The starting design, a 116-residue nanobody, sat across a strand and a neighbouring helix of its target, an antibiotic biosynthesis monooxygenase from Pseudomonas. All structures and binding effects here were computed predictions, not measurements.

Target: MIFTSTLNADDRGYAAIAARMVELAAEQPGFLGLEAARDGLGITVSYWRNLHAIAAWKANAEHREAQRLGHERWCGGFRLRIAKVERDYGMD

Starting design: QVQLQESGGGLVQAGGSLRLSCVASGRISRITFTVWFRQAPGKERKFVAAISNGLTYYAESVKGRFTISRDNAKNTVHLQMNSLKPEDTAVYYCHSTRIGSEDEYWGKGTQVTVSS

Co-folded model of the target and the binder:
């Protein structure tokens, strides 16, 4: 799942909600990790075993409430993409 | 290929400190997602803290007292635990995934006991 967002000038409380979402996601079946960065634009990529795991995560009541609060409180634009990783390679 | 081993647990009085280590053998990407969980007797395993590419996340109950950090040169994740409380008594587990992989790795756990 690829979540891109911008925050408005008043982003107080965002960090606490983001940390709670990581805590909940880390406890979800089929969660495989996440990575994130923010420099104005925020990008969070969460990795899931399959579409059923993503669907269960989206249905989580506390996750839904965090999404609602994000829309209401931080008023930034956002976009969610669900994609399959076809290839994975890199250098460390 | 990856094995995790926790260390640094023990018995400590309330208000004391411990430093847990999770040492990975084998090659781990620096973008690996690593989590400390804890499990008290008769309770479910609970999230404590996580680290991914330098970003850190904490359960509210430990925020400001615990610090997660990563030593890439030693393939080690640390949990510095300060101002320990009897409620922190648990077996502490490290869990790591290679981001985007189906592979997950668990340590065997290290006991932390905080006496009042």
């Amino acid at each position: 799942m690829i979540f891109t967002s911008t925050l408005n000038a008043d982003d107080r409380g965002y960090a606490a909600i983001a940390a709670r979402m990581v805590e909940l996601a880390a406890e979800q079946p089929g969660f495989l990790g996440l990575e994130a960065a923010r420099d104005g634009l925020g990008i969070t990529v969460s990795y899931w075993r399959n579409l059923h795991a993503i669907a269960a995560w989206k249905a989580n009541a506390e996750h839904r409430e965090a999404q609602r609060l994000g829309h209401e409180r931080w008023c930034g634009g956002f976009r969610l993409r669900i994609a399959k990783v076809e290839r994975d390679y890199g250098m460390d | 290929q990856v094995q995790l081993q926790e260390s640094g647990g023990g018995l400590v009085q309330a208000g004391g400190s411990l430093r847990l280590s999770c040492v990975a053998s084998g090659r781990i990407s620096r973008i690996t997602f690593t989590v400390w969980f804890r499990q008290a007797p008769g309770k479910e395993r609970k999230f404590v803290a996580a680290i991914s590419n330098g970003l850190t996340y904490y359960a509210e109950s430990v925020k400001g007292r615990f610090t997660i950090s990563r030593d890439n040169a030693k393939n080690t994740v640390h949990l510095q635990m300060n101002s320990l409380k009897p409620e922190d008594t648990a077996v502490y587990y490290c869990h790591s995934t290679r981001i985007g992989s189906e592979d997950e790795y668990w340590g065997k756990g290290t006991q932390v006991t905080v006496s009042s």

Numbering is sequential along each chain, and residues belong to the binder unless marked as the target's. Ser52 and Thr97 hydrogen-bonded to the backbone of the strand, at target Leu34 and Leu32 respectively. Framework Phe47 lay against the helix, Phe33 and Tyr57 spanned helix and strand, and Glu102 paired with target Arg49.

## Round 1: I99K

Ile99 in CDR3 rested on target Glu35 and Tyr47. Predicted binding after I99K was reduced. Lysine formed a salt bridge with the glutamate but left the tyrosine, suggesting that the charge pair could not repay the lost nonpolar packing.

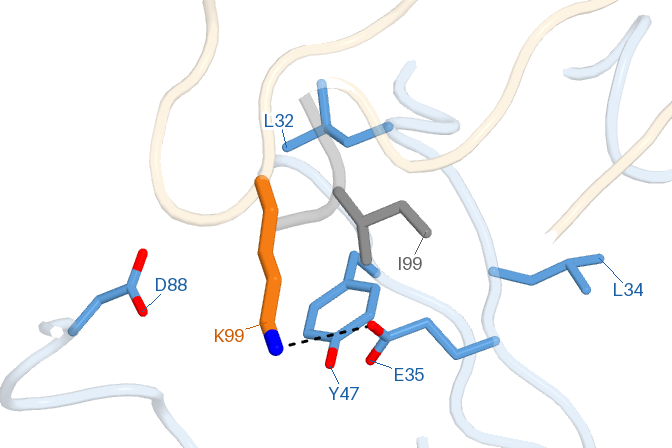
I99K near target Glu35 and Tyr47, with the old side chain gray, the new one orange and target residues blue. Throughout, dashed lines are the polar contacts of just the one model drawn; the text follows the consensus of the predictions, so the two can differ.

## Round 2: R30K

Arg30 in CDR1 only grazed target Asp92. The computed verdict on R30K was a roughly equivalent binder, and arginine stayed. Lysine leaned on that aspartate, but keeping the same charge probably left little to distinguish them.

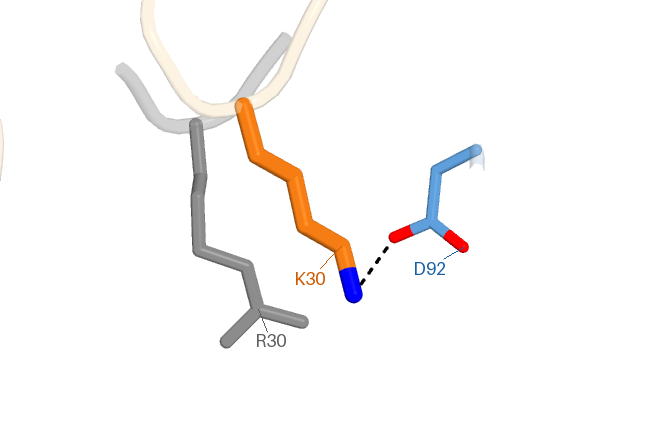
R30K beside target Asp92.

## Round 3: L55N+S101R

Leu55 in CDR2 touched target Ala36, while Ser101 in CDR3 skimmed target Leu32. The variant was expected to bind more tightly and became the working design.

Asn55 hydrogen-bonded to the backbone of target Ala36, and Arg101 paired with target Asp88. Gly100 took over from Thr97 in bonding to the backbone of target Leu32. Either new polar side chain could have helped, but neither was tested alone.

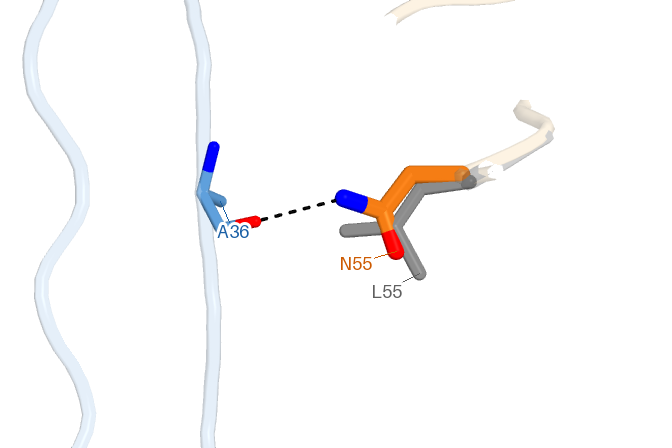
L55N beside target Ala36.

## Round 4: F33A+T97L

Phe33 in CDR1 nestled among target Val22, Phe31, Gly33 and Leu34, while Thr97 now only brushed the strand. Put simply, the pair made the modelled binder stick far less tightly. No reliable pose emerged, so contacts cannot explain this, though removing a central ring plausibly left a hollow.

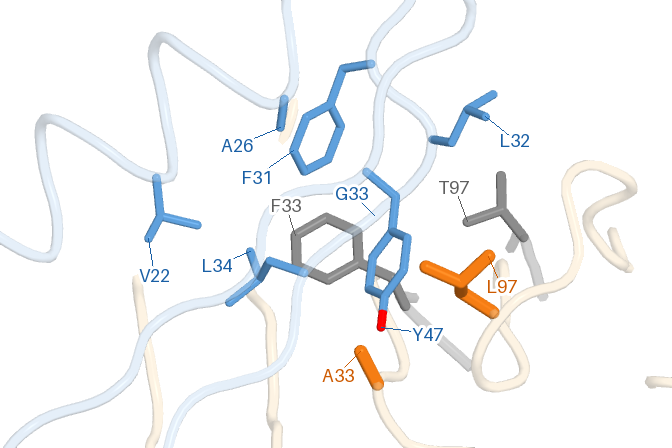
F33A+T97L near target Val22, Phe31, Leu32 and Leu34.

## Round 5: F33M

Phe33, on that same largely nonpolar patch, was next changed alone. Predicted binding went up, and F33M joined the working design.

Methionine kept target Phe31, Gly33 and Leu34 but let go of target Val22. Thr32 gained a hydrogen bond to the backbone of target Leu32 as Gly100 lost its own, and also met target Tyr47, while Arg30 reached target Asp88. In this pose Thr97 bonded to the strand again, and Asp103 and Glu104 both paired with target Arg49. A flexible hydrophobic side chain may have let the surrounding loops settle better than a rigid ring did.

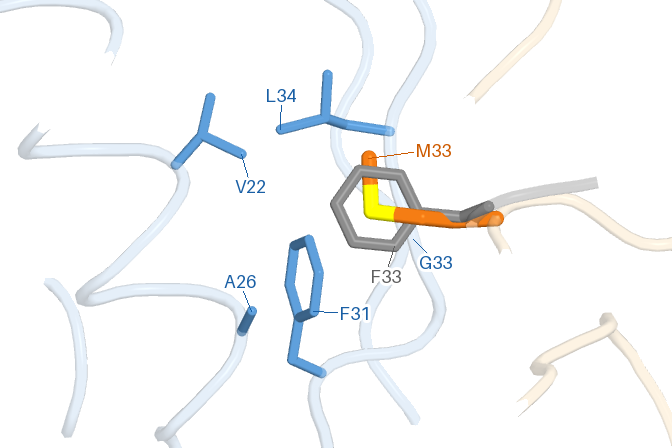
F33M among target Val22, Phe31, Gly33 and Leu34.

## Round 6: T97A

Thr97 touched target Leu32 and hydrogen-bonded to the backbone of target Leu32 and Gly33. As I read the prediction, T97A was a loss for binding. Alanine kept the packing, but the hydrogen bonds went with the hydroxyl, which was the likely cost.

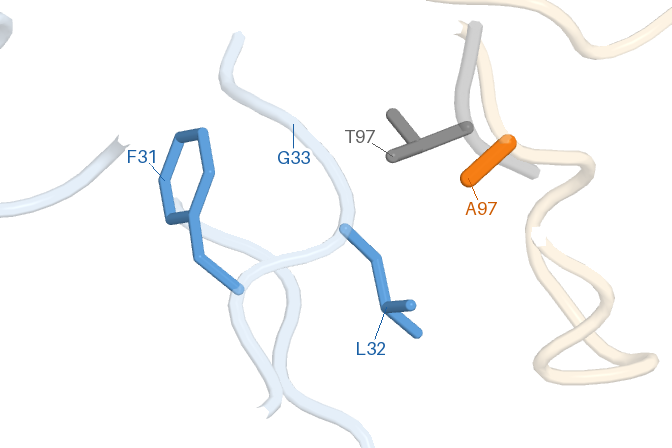
T97A beside target Leu32 and Gly33.

## Round 7: Y57F+D103E

Tyr57 in CDR2 covered target Val22 and Leu34, and Asp103 in CDR3 engaged target Leu32 and Arg49. Modelled binding after these mutations was reduced. The pose shifted, with Phe57 also reaching target Ala19 and Glu103 finding no lasting partner. The lost salt bridge may have mattered, though the missing tyrosine hydroxyl could have too.

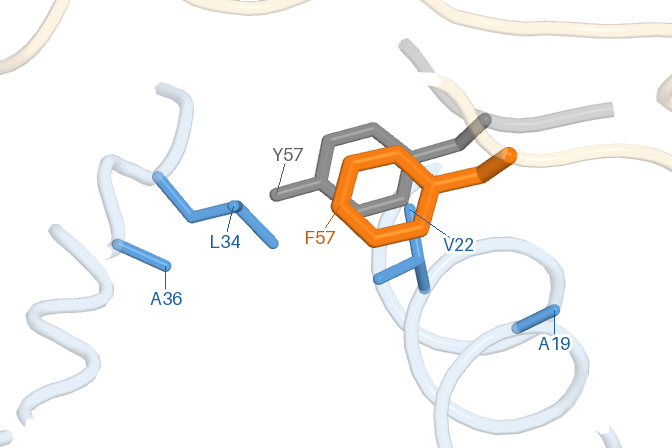
Y57F near target Ala19, Val22 and Leu34.

## Round 8: Y57K+T97R

Tyr57 lay over target Val22 and Leu34, while Thr97 held the strand backbone. The computed verdict was an impaired binder. In a shifted pose, Lys57 traded target Leu34 for target Ala19, and Arg97 bonded to the backbone of target Phe31 instead. Long, charged side chains seemed a poor fit at one or both sites.

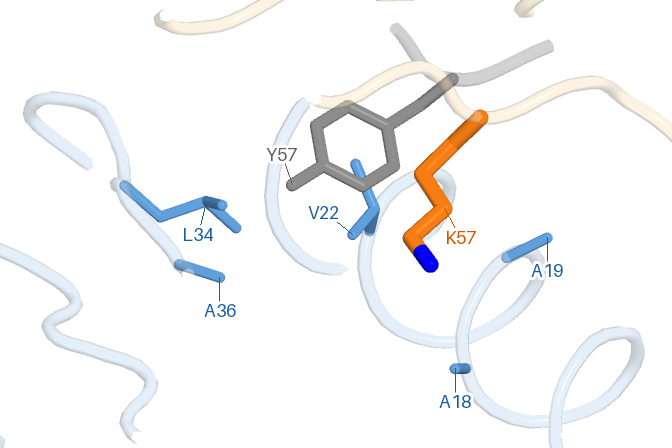
Y57K near target Ala19, Val22 and Leu34.

## Round 9: S29T+S52Q

Ser29 in CDR1 hardly reached target Asp92, and Ser52 in CDR2 bonded to the backbone of target Leu34. The variant was expected to bind more weakly than the working design. Thr29 met the aspartate, while Gln52 lay on target Glu35 and bonded to the backbone of target Ala36. Asn53 lost its hydrogen bond to target Glu35, hinting at a disturbed CDR2.

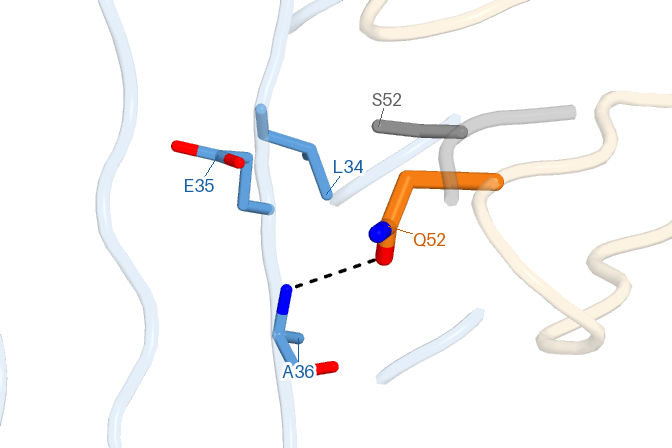
S52Q beside target Leu34, Glu35 and Ala36.

## Round 10: S52Q

Ser52, the partner of target Leu34, was now mutated alone. Put simply, S52Q sufficed to loosen the predicted grip. Glutamine again bonded to the backbone of target Ala36, and several CDR1 contacts disappeared. Short serine apparently suited the distance to the strand better.

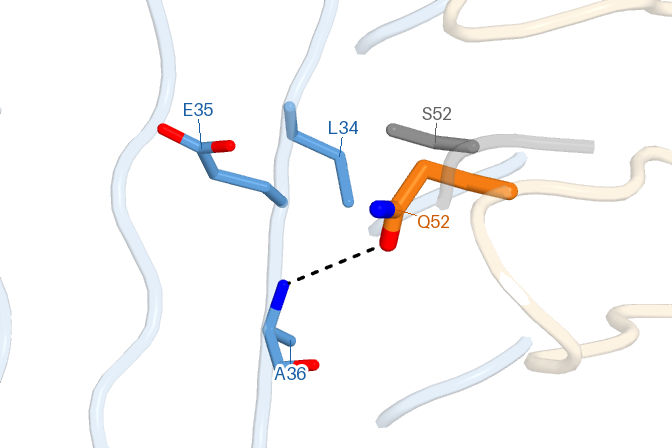
S52Q alone, with target Leu34, Glu35 and Ala36.

## Round 11: S52G+Y57T

Ser52 and Tyr57 both contacted target Leu34, the tyrosine also covering target Val22. Computed binding went down sharply. Gly52 held nothing consistently, and Thr57 reached only target Ala19 and Val22. Giving up both holds on the leucine probably hurt, in unknown proportions.

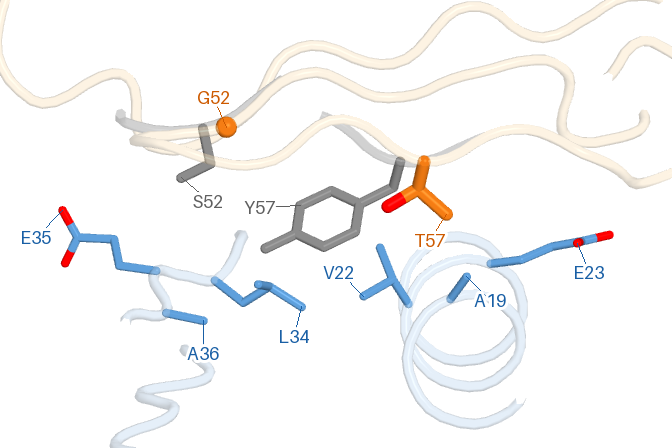
S52G+Y57T near target Ala19, Val22 and Leu34.

## Round 12: S29G+E104W

Ser29 brushed target Asp92, and Glu104 in CDR3 formed a salt bridge with target Arg49. I took the prediction as a loss for binding. Gly29 stayed marginal, while Trp104 lay on target Phe31 and Leu32 and bonded to the former's backbone. Those gains seemingly could not offset the lost charge pair and altered CDR1.

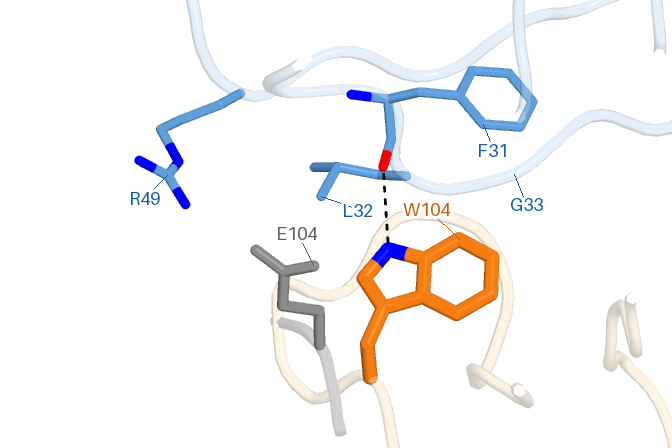
E104W near target Phe31, Leu32 and Arg49.

## Round 13: E104G

This mutation removed only the Glu104 side chain, a partner of target Arg49. Predicted binding afterwards was reduced. Gly104 made no stable contact, and Asp103 lost its salt bridge too, so the two acids may have supported each other.

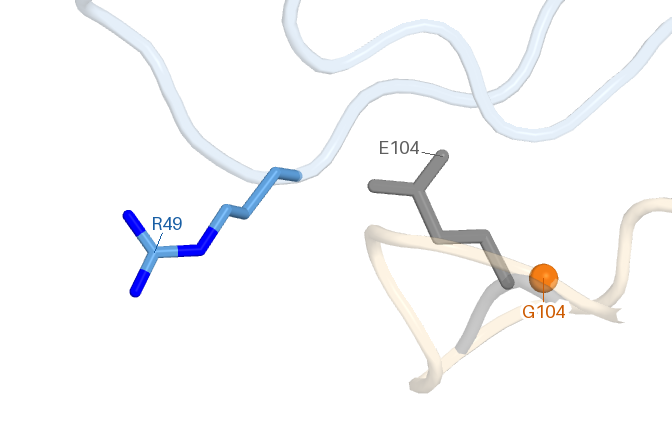
E104G beside target Arg49.

## Round 14: T32K+E104K

Thr32 bonded to the strand and touched target Tyr47, while Glu104 paired with target Arg49. The modelled verdict was a severely impaired binder. Lys32 merely grazed target Asp92, and Lys104 had no regular partner. Likely contributors were the lost backbone bond and a positive charge placed near the arginine.

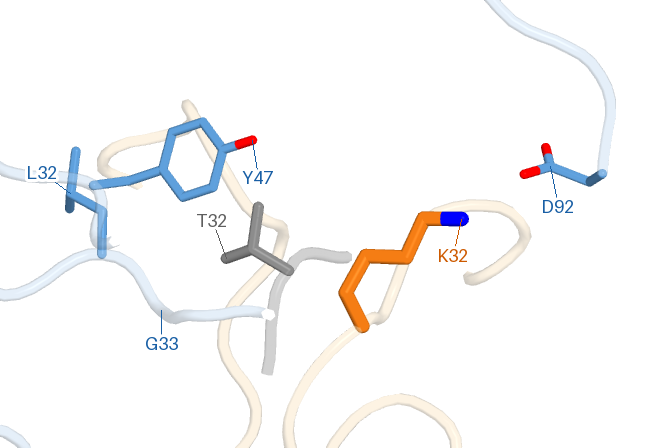
T32K with target Leu32, Tyr47 and Asp92.

## Round 15: D103L

Asp103 rested against target Leu32 while pairing with target Arg49. The D103L variant was expected to bind far more weakly. Leucine kept neither contact, and Thr32 and Thr97 each lost a bond to the strand. The aspartate therefore seemed to steady the wider interface.

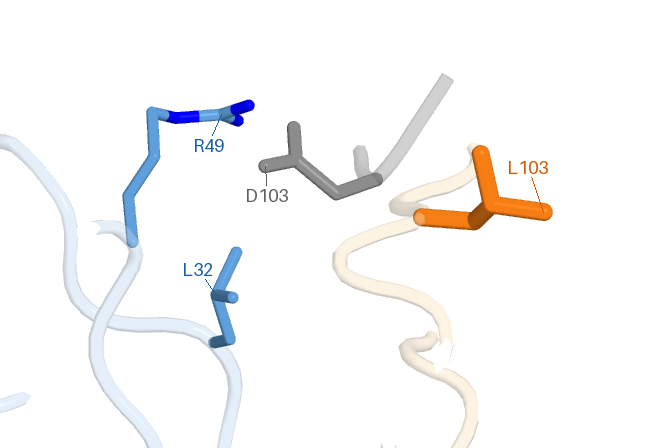
D103L near target Leu32 and Arg49.

## Round 16: I99A+D103W

Ile99 now lay on target Tyr47 and Val85, and Asp103 engaged target Leu32 and Arg49. In short, the modelled binder stuck less tightly. Ala99 retained only the tyrosine, and Trp103 never settled on the target. Reduced packing, the missing salt bridge or both could account for it.

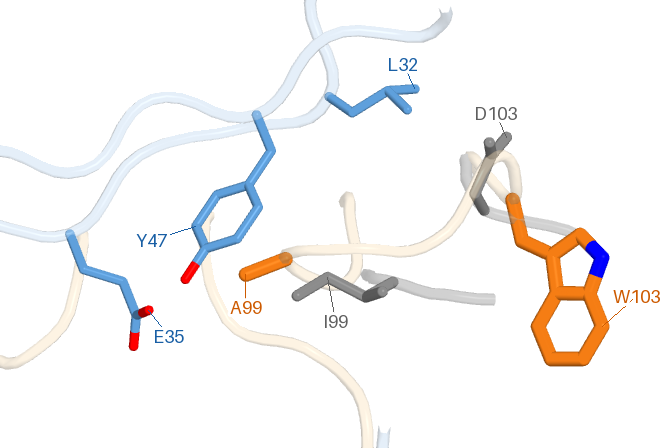
I99A+D103W near target Leu32, Glu35 and Tyr47, with the old binder overlaid on the new pose.

## Round 17: T32I+R98Y

Thr32 bonded to the backbone of target Leu32, a residue that Arg98 in CDR3 scarcely touched. Predicted binding fell steeply. Ile32 spread over target Gly33, Leu34, Glu35 and Tyr47, Tyr98 found no steady contact, and Asp103 disengaged. Extra packing perhaps could not replace the polar anchors, though either mutation might have been responsible.

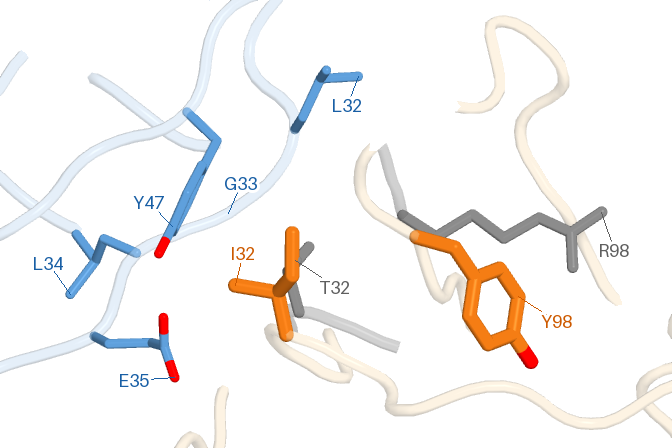
T32I+R98Y near target Leu32, Leu34, Glu35 and Tyr47.

## Round 18: S29G

Ser29 had only a glancing contact with target Asp92. By my reading, S29G was a predicted loss for binding. Glycine's contact was equally faint, so nothing local explained it. Arg30, Thr97 and Ile99 each lost a contact, possibly reflecting a more flexible CDR1.

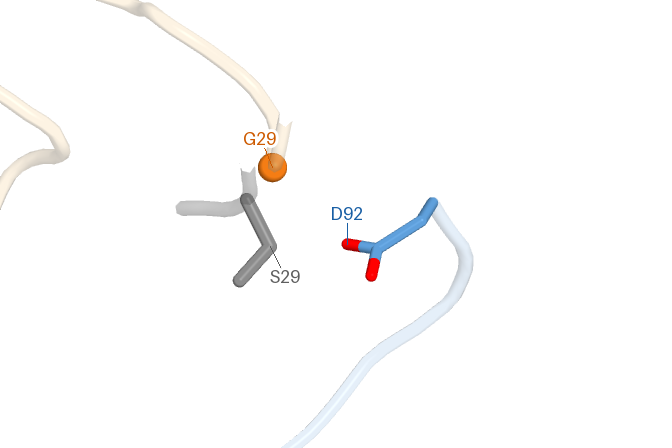
S29G beside target Asp92.

## Round 19: T97P

Thr97 held the backbone of target Leu32 and Gly33. Computed binding after T97P was greatly reduced. Proline touched target Phe31 and Leu32 without hydrogen bonding. Like alanine it lacks a hydroxyl, and its ring may also have distorted the base of CDR3.

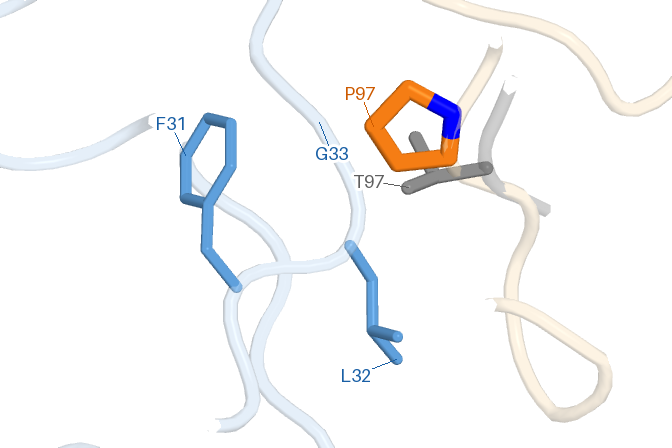
T97P near target Phe31, Leu32 and Gly33.

## The final design and what the target wants

The best design came from round 5 and carried F33M+L55N+S101R. It was predicted to bind far better than the start, with moderate confidence in the modelled interface.

Final design: QVQLQESGGGLVQAGGSLRLSCVASGRISRITMTVWFRQAPGKERKFVAAISNGNTYYAESVKGRFTISRDNAKNTVHLQMNSLKPEDTAVYYCHSTRIGREDEYWGKGTQVTVSS

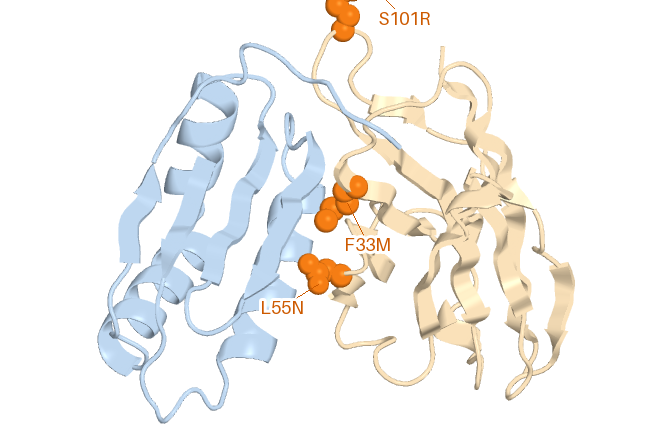
The final complex, with the target pale blue, the binder pale orange and the side chains changed by F33M+L55N+S101R as orange spheres.

The predictions favored small polar side chains that hydrogen-bond to the target's backbone from Leu32 to Ala36, supplied by binder Thr32, Ser52, Asn55 and Thr97. Single mutations supported Ser52 and Thr97 directly, whereas the other two were only changed in pairs. Arg101 arrived with Asn55, but its salt bridge was absent from the final interface.

Beside the strand, they favored hydrophobic cover: methionine over phenylalanine at binder position 33, Ile99 on target Tyr47 and Val85, and probably Tyr57 on target Val22 and Leu34. Framework Phe37 and Phe47 covered the helix but were never varied. Target Arg49 was best served by the acids Asp103 and Glu104.

The predictions argued against removing those acids, lengthening Ser52, replacing Thr97, or putting lysine at binder position 99 or glycine at 29. Variants that gained packing while giving up established backbone bonds or salt bridges repeatedly fared worse.